The binder covers a surface of its target, a DUF4442 domain-containing protein from a Xanthomonadales bacterium, made of an exposed β-strand and the helices and loops beside it. All structures and binding outcomes here come from computational prediction, and none has been measured experimentally.

Target sequence: MSQNSESPGEKILATWKKLKDKPFGKYMFSRGVGKMAPYTGSIKALFTDLRPGYCRAFLKERKANKNHLNSIHAIALVNFGEVTSGLAVLSGMPSQVRGIVTQLEMEYIKKAKGNLTAECICDIPQVTDKLNYIVTTTIKDSSAEVVAIGTFHWLLSVRET

The starting design, a 63-residue minibinder: MARPRLKVRYLDAVAAFLDDPDKEILAEATVTDADGEVRTETFRTSIRGKKSQEELAELAEPI

Here is the predicted structure of the unmutated complex.
């Protein structure tokens, strides 16, 4: 299977639609995303909602994601925000568009303790060659208080067929 | 007190992404901690590099 011959967004969304209503389907989808990006998969996020321009994910508090101060590690929050933004953006892209993050900014508002939810909402732009597209993921705790905000600069590029 | 922040910029990621995803690239990371102290480090990585995550984690330890 060629990595460059298939759009992750169209395949991602088609897979989500097949799985989301099946028993454990969201879990199986989430494990599949982790296998395609193993470092991102090490945080073991559960994706609960996906559509073009929207992703919601859940992160269970786990010892592997925590720092020595018993809070979820700052870089785990980066990974959580980035993957959520990637699914929101790329699920709305046609097969010839690929993307990579070229810059990110995180603002840490509150110590990240307990289970977390990430949400990214964005418009889906037209990509004709290359586009720098900036999206924001908001991360909240179980009390719905914002613990972090991530801004992700996605370079979207049309691949050659 | 300042809000802790992290900024990461991948300085030549566009060329690497298009040509060779294993190419060594520079990343610039800036951390602002809760006391408002700012540290900036530049390190070598690749787009797929697990080592860049470890280096970022060390820099972000004060957060």
């Amino acid at each position: 299977m060629s990595q460059n011959s298939e759009s992750p967004g169209e395949k991602i969304l088609a897979t989500w639609k097949k799985l989301k209503d099946k028993p454990f389907g969201k879990y199986m989808f989430s494990r599949g995303v982790g296998k395609m990006a193993p470092y991102t998969g090490s945080i073991k996020a559960l994706f609960t909602d996906l559509r073009p321009g929207y992703c919601r994910a859940f992160l269970k508090e786990r010892k592997a994601n925590k720092n020595h101060l018993n809070s979820i590690h700052a870089i785990a929050l980066v990974n959580f925000g980035e993957v959520t933004s990637g699914l929101a953006v790329l699920s709305g892209m046609p097969s010839q568009v690929r993307g990579i993050v070229t810059q990110l900014e995180m603002e840490y508002i509150k110590k990240a303790k307990g289970n977390l939810t990430a949400e990214c909402i964005c418009d889906i732009p037209q990509v004709t060659d290359k586009l720098n597209y900036i999206v924001t993921t908001t991360i909240k705790d179980s009390s719905a208080e914002v613990v972090a905000i991530g801004t992700f600069h996605w370079l979207l590029s049309v691949r050659e067929t | 007190m300042a809000r802790p922040r992290l900024k990461v910029r991948y300085l030549d990621a566009v060329a690497a992404f298009l040509d060779d995803p294993d190419k060594e690239i520079l990343a610039e990371a800036t951390v602002t901690d809760a006391d408002g102290e700012v540290r900036t480090e530049t390190f070598r990585t690749s787009i797929r590099g697990k080592k860049s995550q470890e280096e970022l984690a060390e820099l972000a330890e004060p957060i």

The binder's first strand and the loop before it pair with the target through backbone hydrogen bonds to Thr102, Leu104, Met106 and Tyr108. Its first helix lies against target Arg98 to Ile100, a later loop reaches target Tyr39, and its second helix rests on target Ile75 and His68. Each mutant is compared with the baseline, the best design so far.

A13T/Q53F/A60I is predicted to be severely damaging. The binder adopts a different pose, in which residue 53 leaves target Tyr39 and lies against Tyr108 to Lys111. Binder Ile60 loses the alanine's contact with target Ile75, and Thr13 finds no stable partner. Any of these edits could be behind the shift.

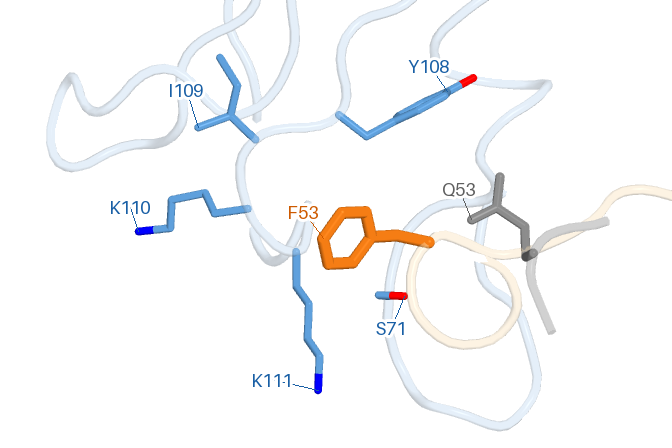
Q53F near target Tyr108 to Lys111, with the old binder overlaid on the new pose, the old side chain gray, the new one orange and target residues blue. Dashes in these pictures mark polar contacts in a single prediction; the text goes by what most predictions agree on, which may be fewer bonds.

R3H/A13V/Q53K is strongly disfavored by the calculation, which cannot place the binder reliably. In the baseline, binder Arg3 forms a salt bridge with target Glu107 and Gln53 leans on target Tyr39. A mostly neutral histidine would be a poor partner for the glutamate, but that edit is not isolated.

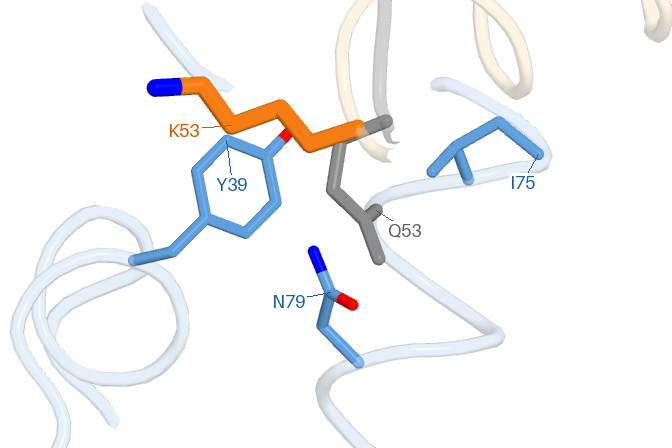
Q53K, overlaid on the earlier design's pose, with target Tyr39, Ile75 and Asn79.

V14D is predicted to improve binding and becomes the baseline. The valine in this binder loop rested on target Leu155, whereas the aspartate only grazes Leu155 and Lys130. Binder Ala13 gains contact with target Thr102, while Phe17 loses target Arg98 and Gly99. A negative charge near the lysine may help, though these light contacts hardly explain the gain.

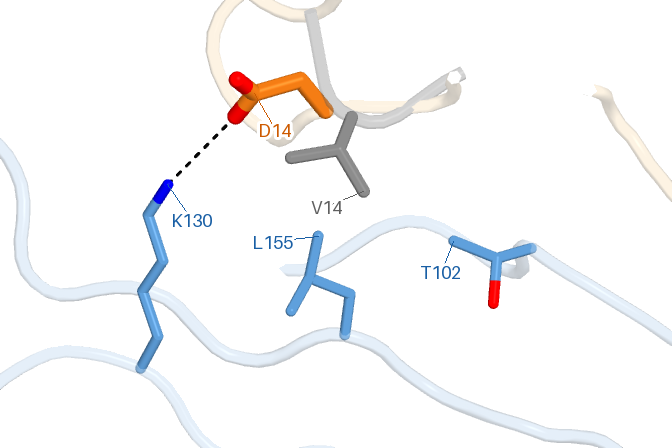
V14D with target Thr102, Lys130 and Leu155.

The calculation favors V8I/Y10F/K51F, and all three edits are carried forward. Binder residues 8 and 10 keep their backbone bonds and packing with target Leu104 and Thr102. Where Lys51 had no lasting contact, Phe51 nestles among target Tyr39, Val78, Asn79, Glu82 and Leu104, and its backbone bonds to Tyr39. Binder Lys50 also gains a salt bridge to Glu82. Burying the ring looks like the main benefit, although this mutant cannot separate the edits.

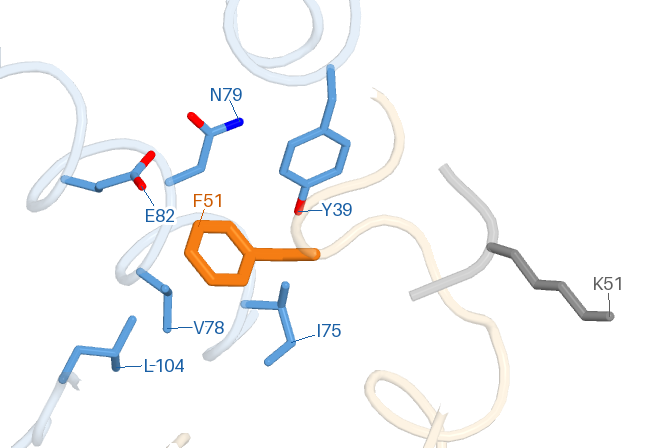
K51F among target Tyr39, Val78, Asn79, Glu82 and Leu104, with the old binder overlaid on the new pose.

D19S is predicted to impair binding. Asp19, in the binder's first helix, forms a salt bridge with target Arg98, and the short, neutral serine makes no stable contact. Binder Leu18 also loses Arg98, and the salt bridge that Asp14 now makes with target Lys130 disappears. The charge seems to help hold this end of the binder down.

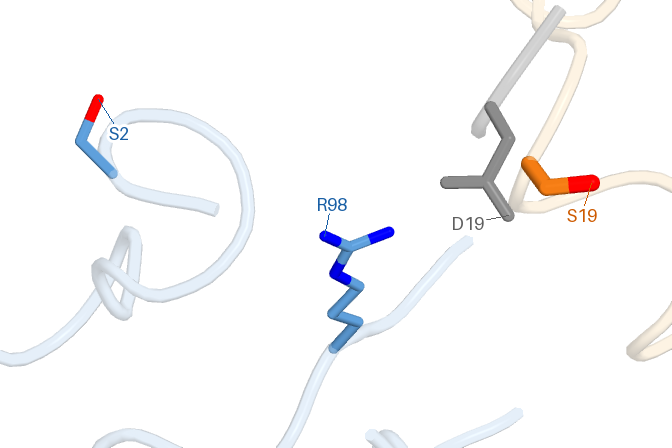
D19S with target Ser2 and Arg98.

F51P is disfavored by the calculation. Proline gives up all of the phenylalanine's packing and its backbone bond to target Tyr39, and binder Ser52 slips off that tyrosine too. With its small ring tied to the backbone, proline presumably cannot reach into the pocket.

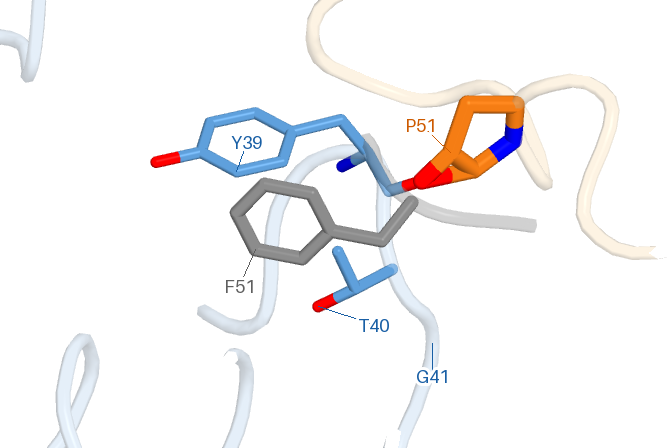
F51P with target Tyr39, Thr40 and Gly41, the old binder overlaid on the new pose.

I8T is predicted to be damaging. The binder strand keeps its backbone bond to target Leu104, but threonine no longer packs against the leucine, and binder Phe51 loses target Tyr39 and Val78. Threonine is β-branched like valine and isoleucine, so its polar hydroxyl is the likely problem beside this hydrophobic patch.

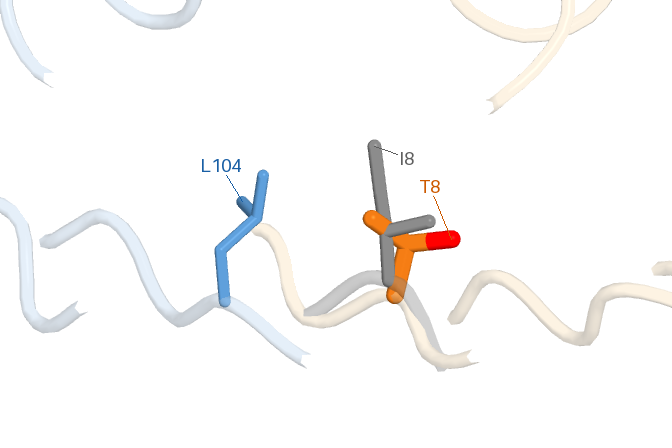
I8T with target Leu104.

For L6W/I8W/L56M, the prediction is impaired binding. Binder Trp6 extends beyond target Tyr108 to Ile75, Val78 and Leu104, while Trp8 and Met56 keep their predecessors' partners. Elsewhere, binder Lys7 loses target Gln103, and both the packing of Lys50 and the backbone bond of Phe51 to target Tyr39 go. The two indoles may crowd the neighboring loop, offsetting the added contact.

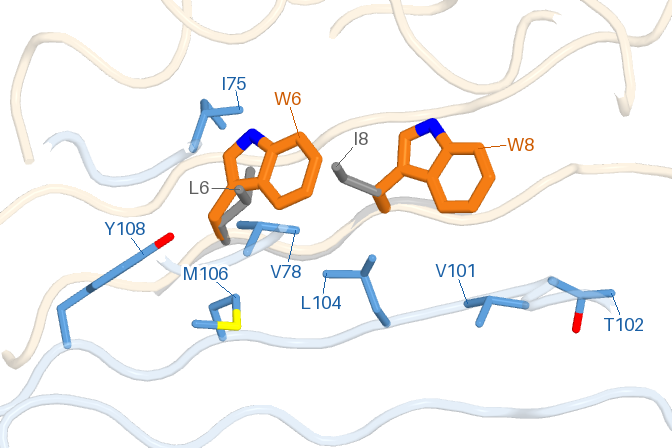
L6W and I8W with target Ile75, Val78, Leu104, Met106 and Tyr108.

R5V is predicted to be tolerated, with essentially no change, so the baseline stays. Arg5, on the binder strand, lies against target Glu107, whereas valine merely brushes Met106. The arginine's contact appears dispensable, or perhaps valine's preference for strands compensates.

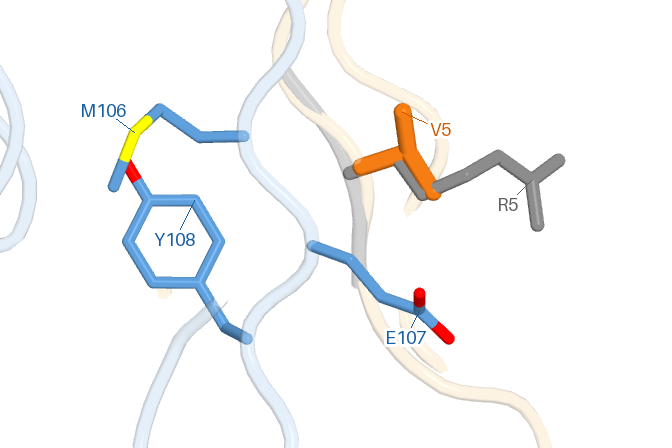
R5V with target Met106, Glu107 and Tyr108.

The calculation disfavors F10Y/L18F/F51K. Binder Tyr10 meets target Thr102 just as phenylalanine did, and Phe18 keeps target Arg98 while trading Ile100 for Ser157. Lys51 scarcely reaches target Tyr39 and abandons the rest of the pocket. That loss is the likeliest cause, given the proline result, though the other edits may contribute.

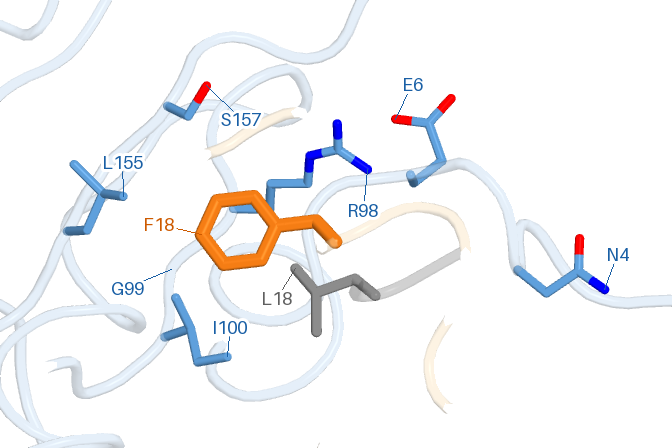
L18F with target Arg98, Gly99, Ile100, Leu155 and Ser157.

I8V/D14E/F51W is predicted to impair binding. Binder Val8 still packs against target Leu104, and Glu14 keeps the salt bridge to target Lys130. Trp51 occupies the pocket and hydrogen-bonds to target Glu82 but loses Tyr39, while binder Asp19 loses its bridge to target Arg98. These conservative edits may each shift the fit, and none can be singled out.

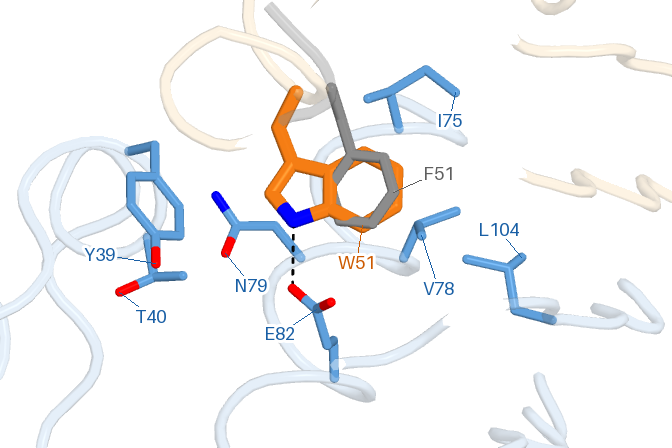
F51W with target Tyr39, Val78, Asn79, Glu82 and Leu104.

A15P is predicted to be advantageous and joins the baseline. At the start of the binder's first helix, alanine only skimmed the target, whereas proline sits against target Gly99, Ile100, Leu155 and Ser157. Proline suits the first turn of a helix, where its missing amide hydrogen costs little, so it probably stiffens the backbone while filling this shallow patch.

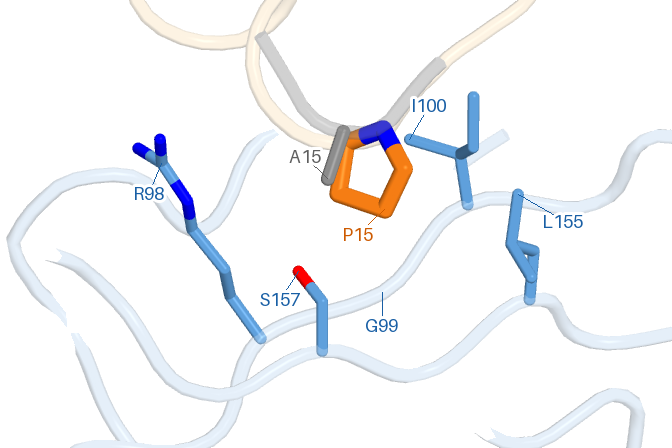
A15P with target Gly99, Ile100, Leu155 and Ser157.

A13G/R48F/A57V is disfavored by the calculation. Binder Gly13 remains as marginal a contact as alanine, Phe48 finds target Ala37, and Val57 gains packing and a backbone bond to target His73. However, binder Lys50 loses its packing on target Tyr39 and its hydrogen bond to Thr40. A disturbed loop or glycine's flexibility could outweigh the new contacts.

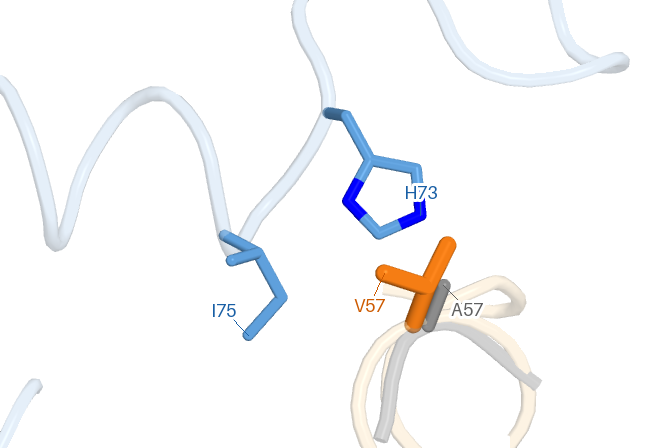
A57V with target His73 and Ile75.

R5G/A13T/D19T is predicted to be highly damaging, and no reliable pose emerges. It removes the binder arginine that lies against target Glu107 and the aspartate that pairs with target Arg98. Losing Asp19 was already costly in the serine mutant, and glycine may weaken the strand in a way valine did not. The share of Thr13 is unknown.

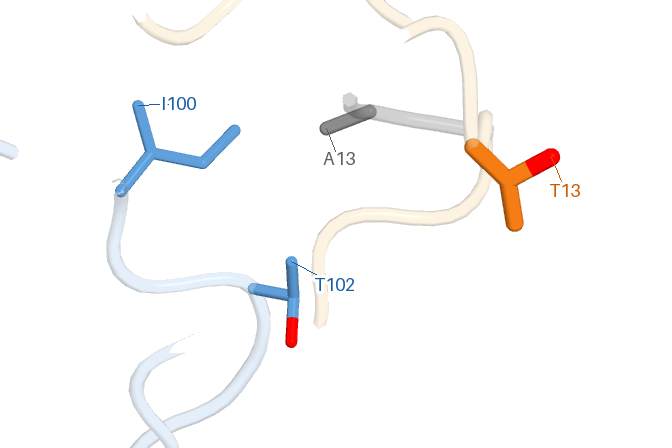
A13T, overlaid on the earlier design's pose, with target Ile100 and Thr102.

The calculation strongly disfavors L6M/D14V/E61Q. The pose changes, and the backbone of binder residue 6 pairs with target Tyr108 in place of Met106, suggesting a slipped strand register. Val14 trades the bridge to target Lys130 for Val101, Thr102 and Leu104, while Gln61 loses the glutamate's hydrogen bonds to target His68 and His73. Those polar contacts may help fix the register, although the methionine could also be responsible.

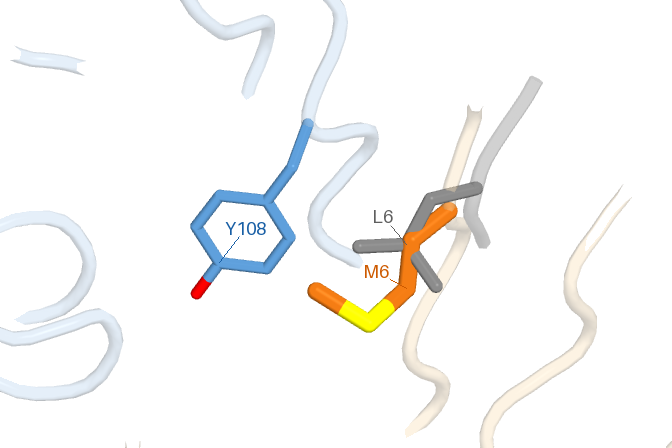
L6M with target Tyr108, the old binder overlaid on the new pose.

F51R is predicted to impair binding. Arginine makes no lasting contact, even with target Glu82 available, and binder Lys50 loses its links to target Thr40 and Glu82. Binder Gln53 picks up target Tyr39 and Asn79, evidently without compensating. As with lysine, a flexible, charged side chain seems a poor substitute for the phenyl ring.

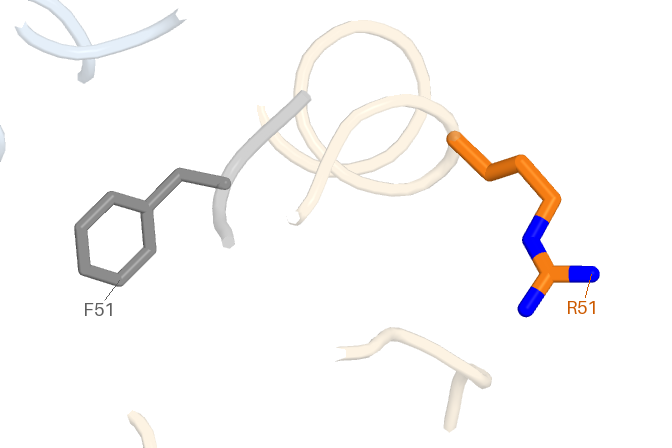
F51R, with the old binder overlaid on the new pose and no target residue near enough to draw.

L6H is predicted to be damaging. Histidine keeps the backbone bond to target Met106 and the packing on Tyr108, and even adds a hydrogen bond to Tyr108. But binder Lys7 loses target Gln103, and Lys50 leaves target Tyr39 and Thr40, bonding to the Val101 backbone instead. A polar ring may suit these largely nonpolar surroundings less well than leucine.

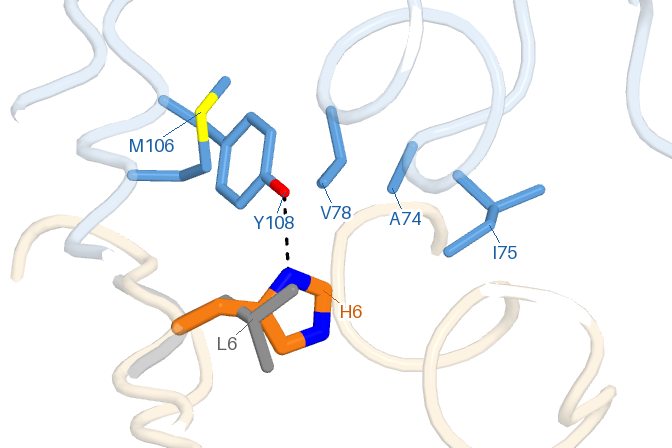
L6H with target Ala74, Ile75, Val78, Met106 and Tyr108.

A57T is predicted to be tolerated but neutral, and is not kept. In the binder's second helix, alanine lightly touches target His73 and Ile75, while threonine packs against His73 and gains a backbone bond to it. Valine made the same contacts earlier, and they appear to add little.

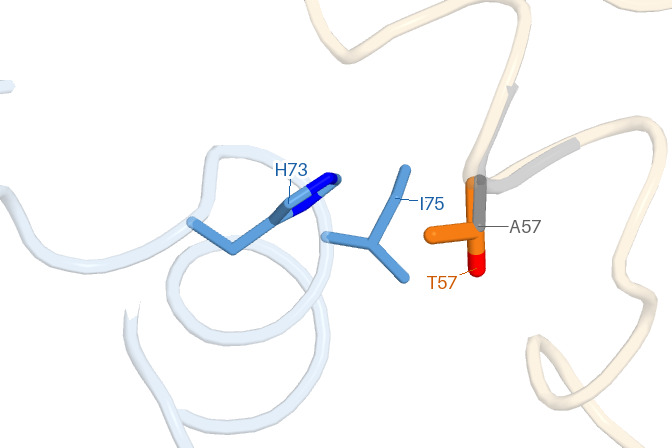
A57T with target His73 and Ile75.

The best design overall carries V8I/Y10F/V14D/A15P/K51F. It has a confidently modelled interface and is predicted to bind far better than the starting design.

Its sequence: MARPRLKIRFLDADPAFLDDPDKEILAEATVTDADGEVRTETFRTSIRGKFSQEELAELAEPI

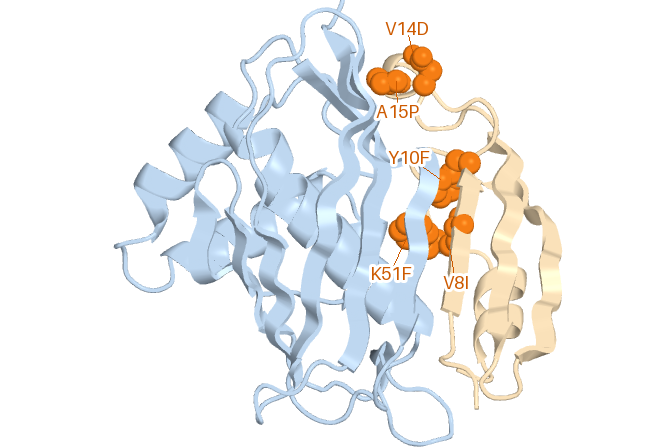
The final complex, with the target pale blue, the binder pale orange and side chains that differ from the start as orange spheres.

For this target, the predictions favor a binder that pairs with the exposed strand from Thr102 to Tyr108, using binder residues 4, 6, 8 and 10. Moderately sized hydrophobic side chains suit that strand, with Leu6 against target Tyr108 and Ile8 against Leu104. Beside it, the pocket formed by target Tyr39, Val78, Glu82 and Leu104 is best served by phenylalanine at binder position 51. Proline at position 15 is favored over alanine on the patch around target Ile100 and Leu155.

Around this core, the calculation favors acidic residues at binder positions 14 and 19, facing target Lys130 and Arg98. The best design also pairs Arg3 with target Glu107, Lys50 with target Glu82, and Glu61 with target His68 and His73, though none of these is tested alone. Positions 5 and 57 each accept a modest substitution.

The predictions argue against polar side chains at binder positions 6 and 8, proline or a positive charge at 51, and removing the charge at 19. Tryptophan at 6, 8 or 51 is also suspect, although it appears only alongside other edits. Added contacts deserve caution when they come at the expense of the loop carrying Lys50 and Phe51.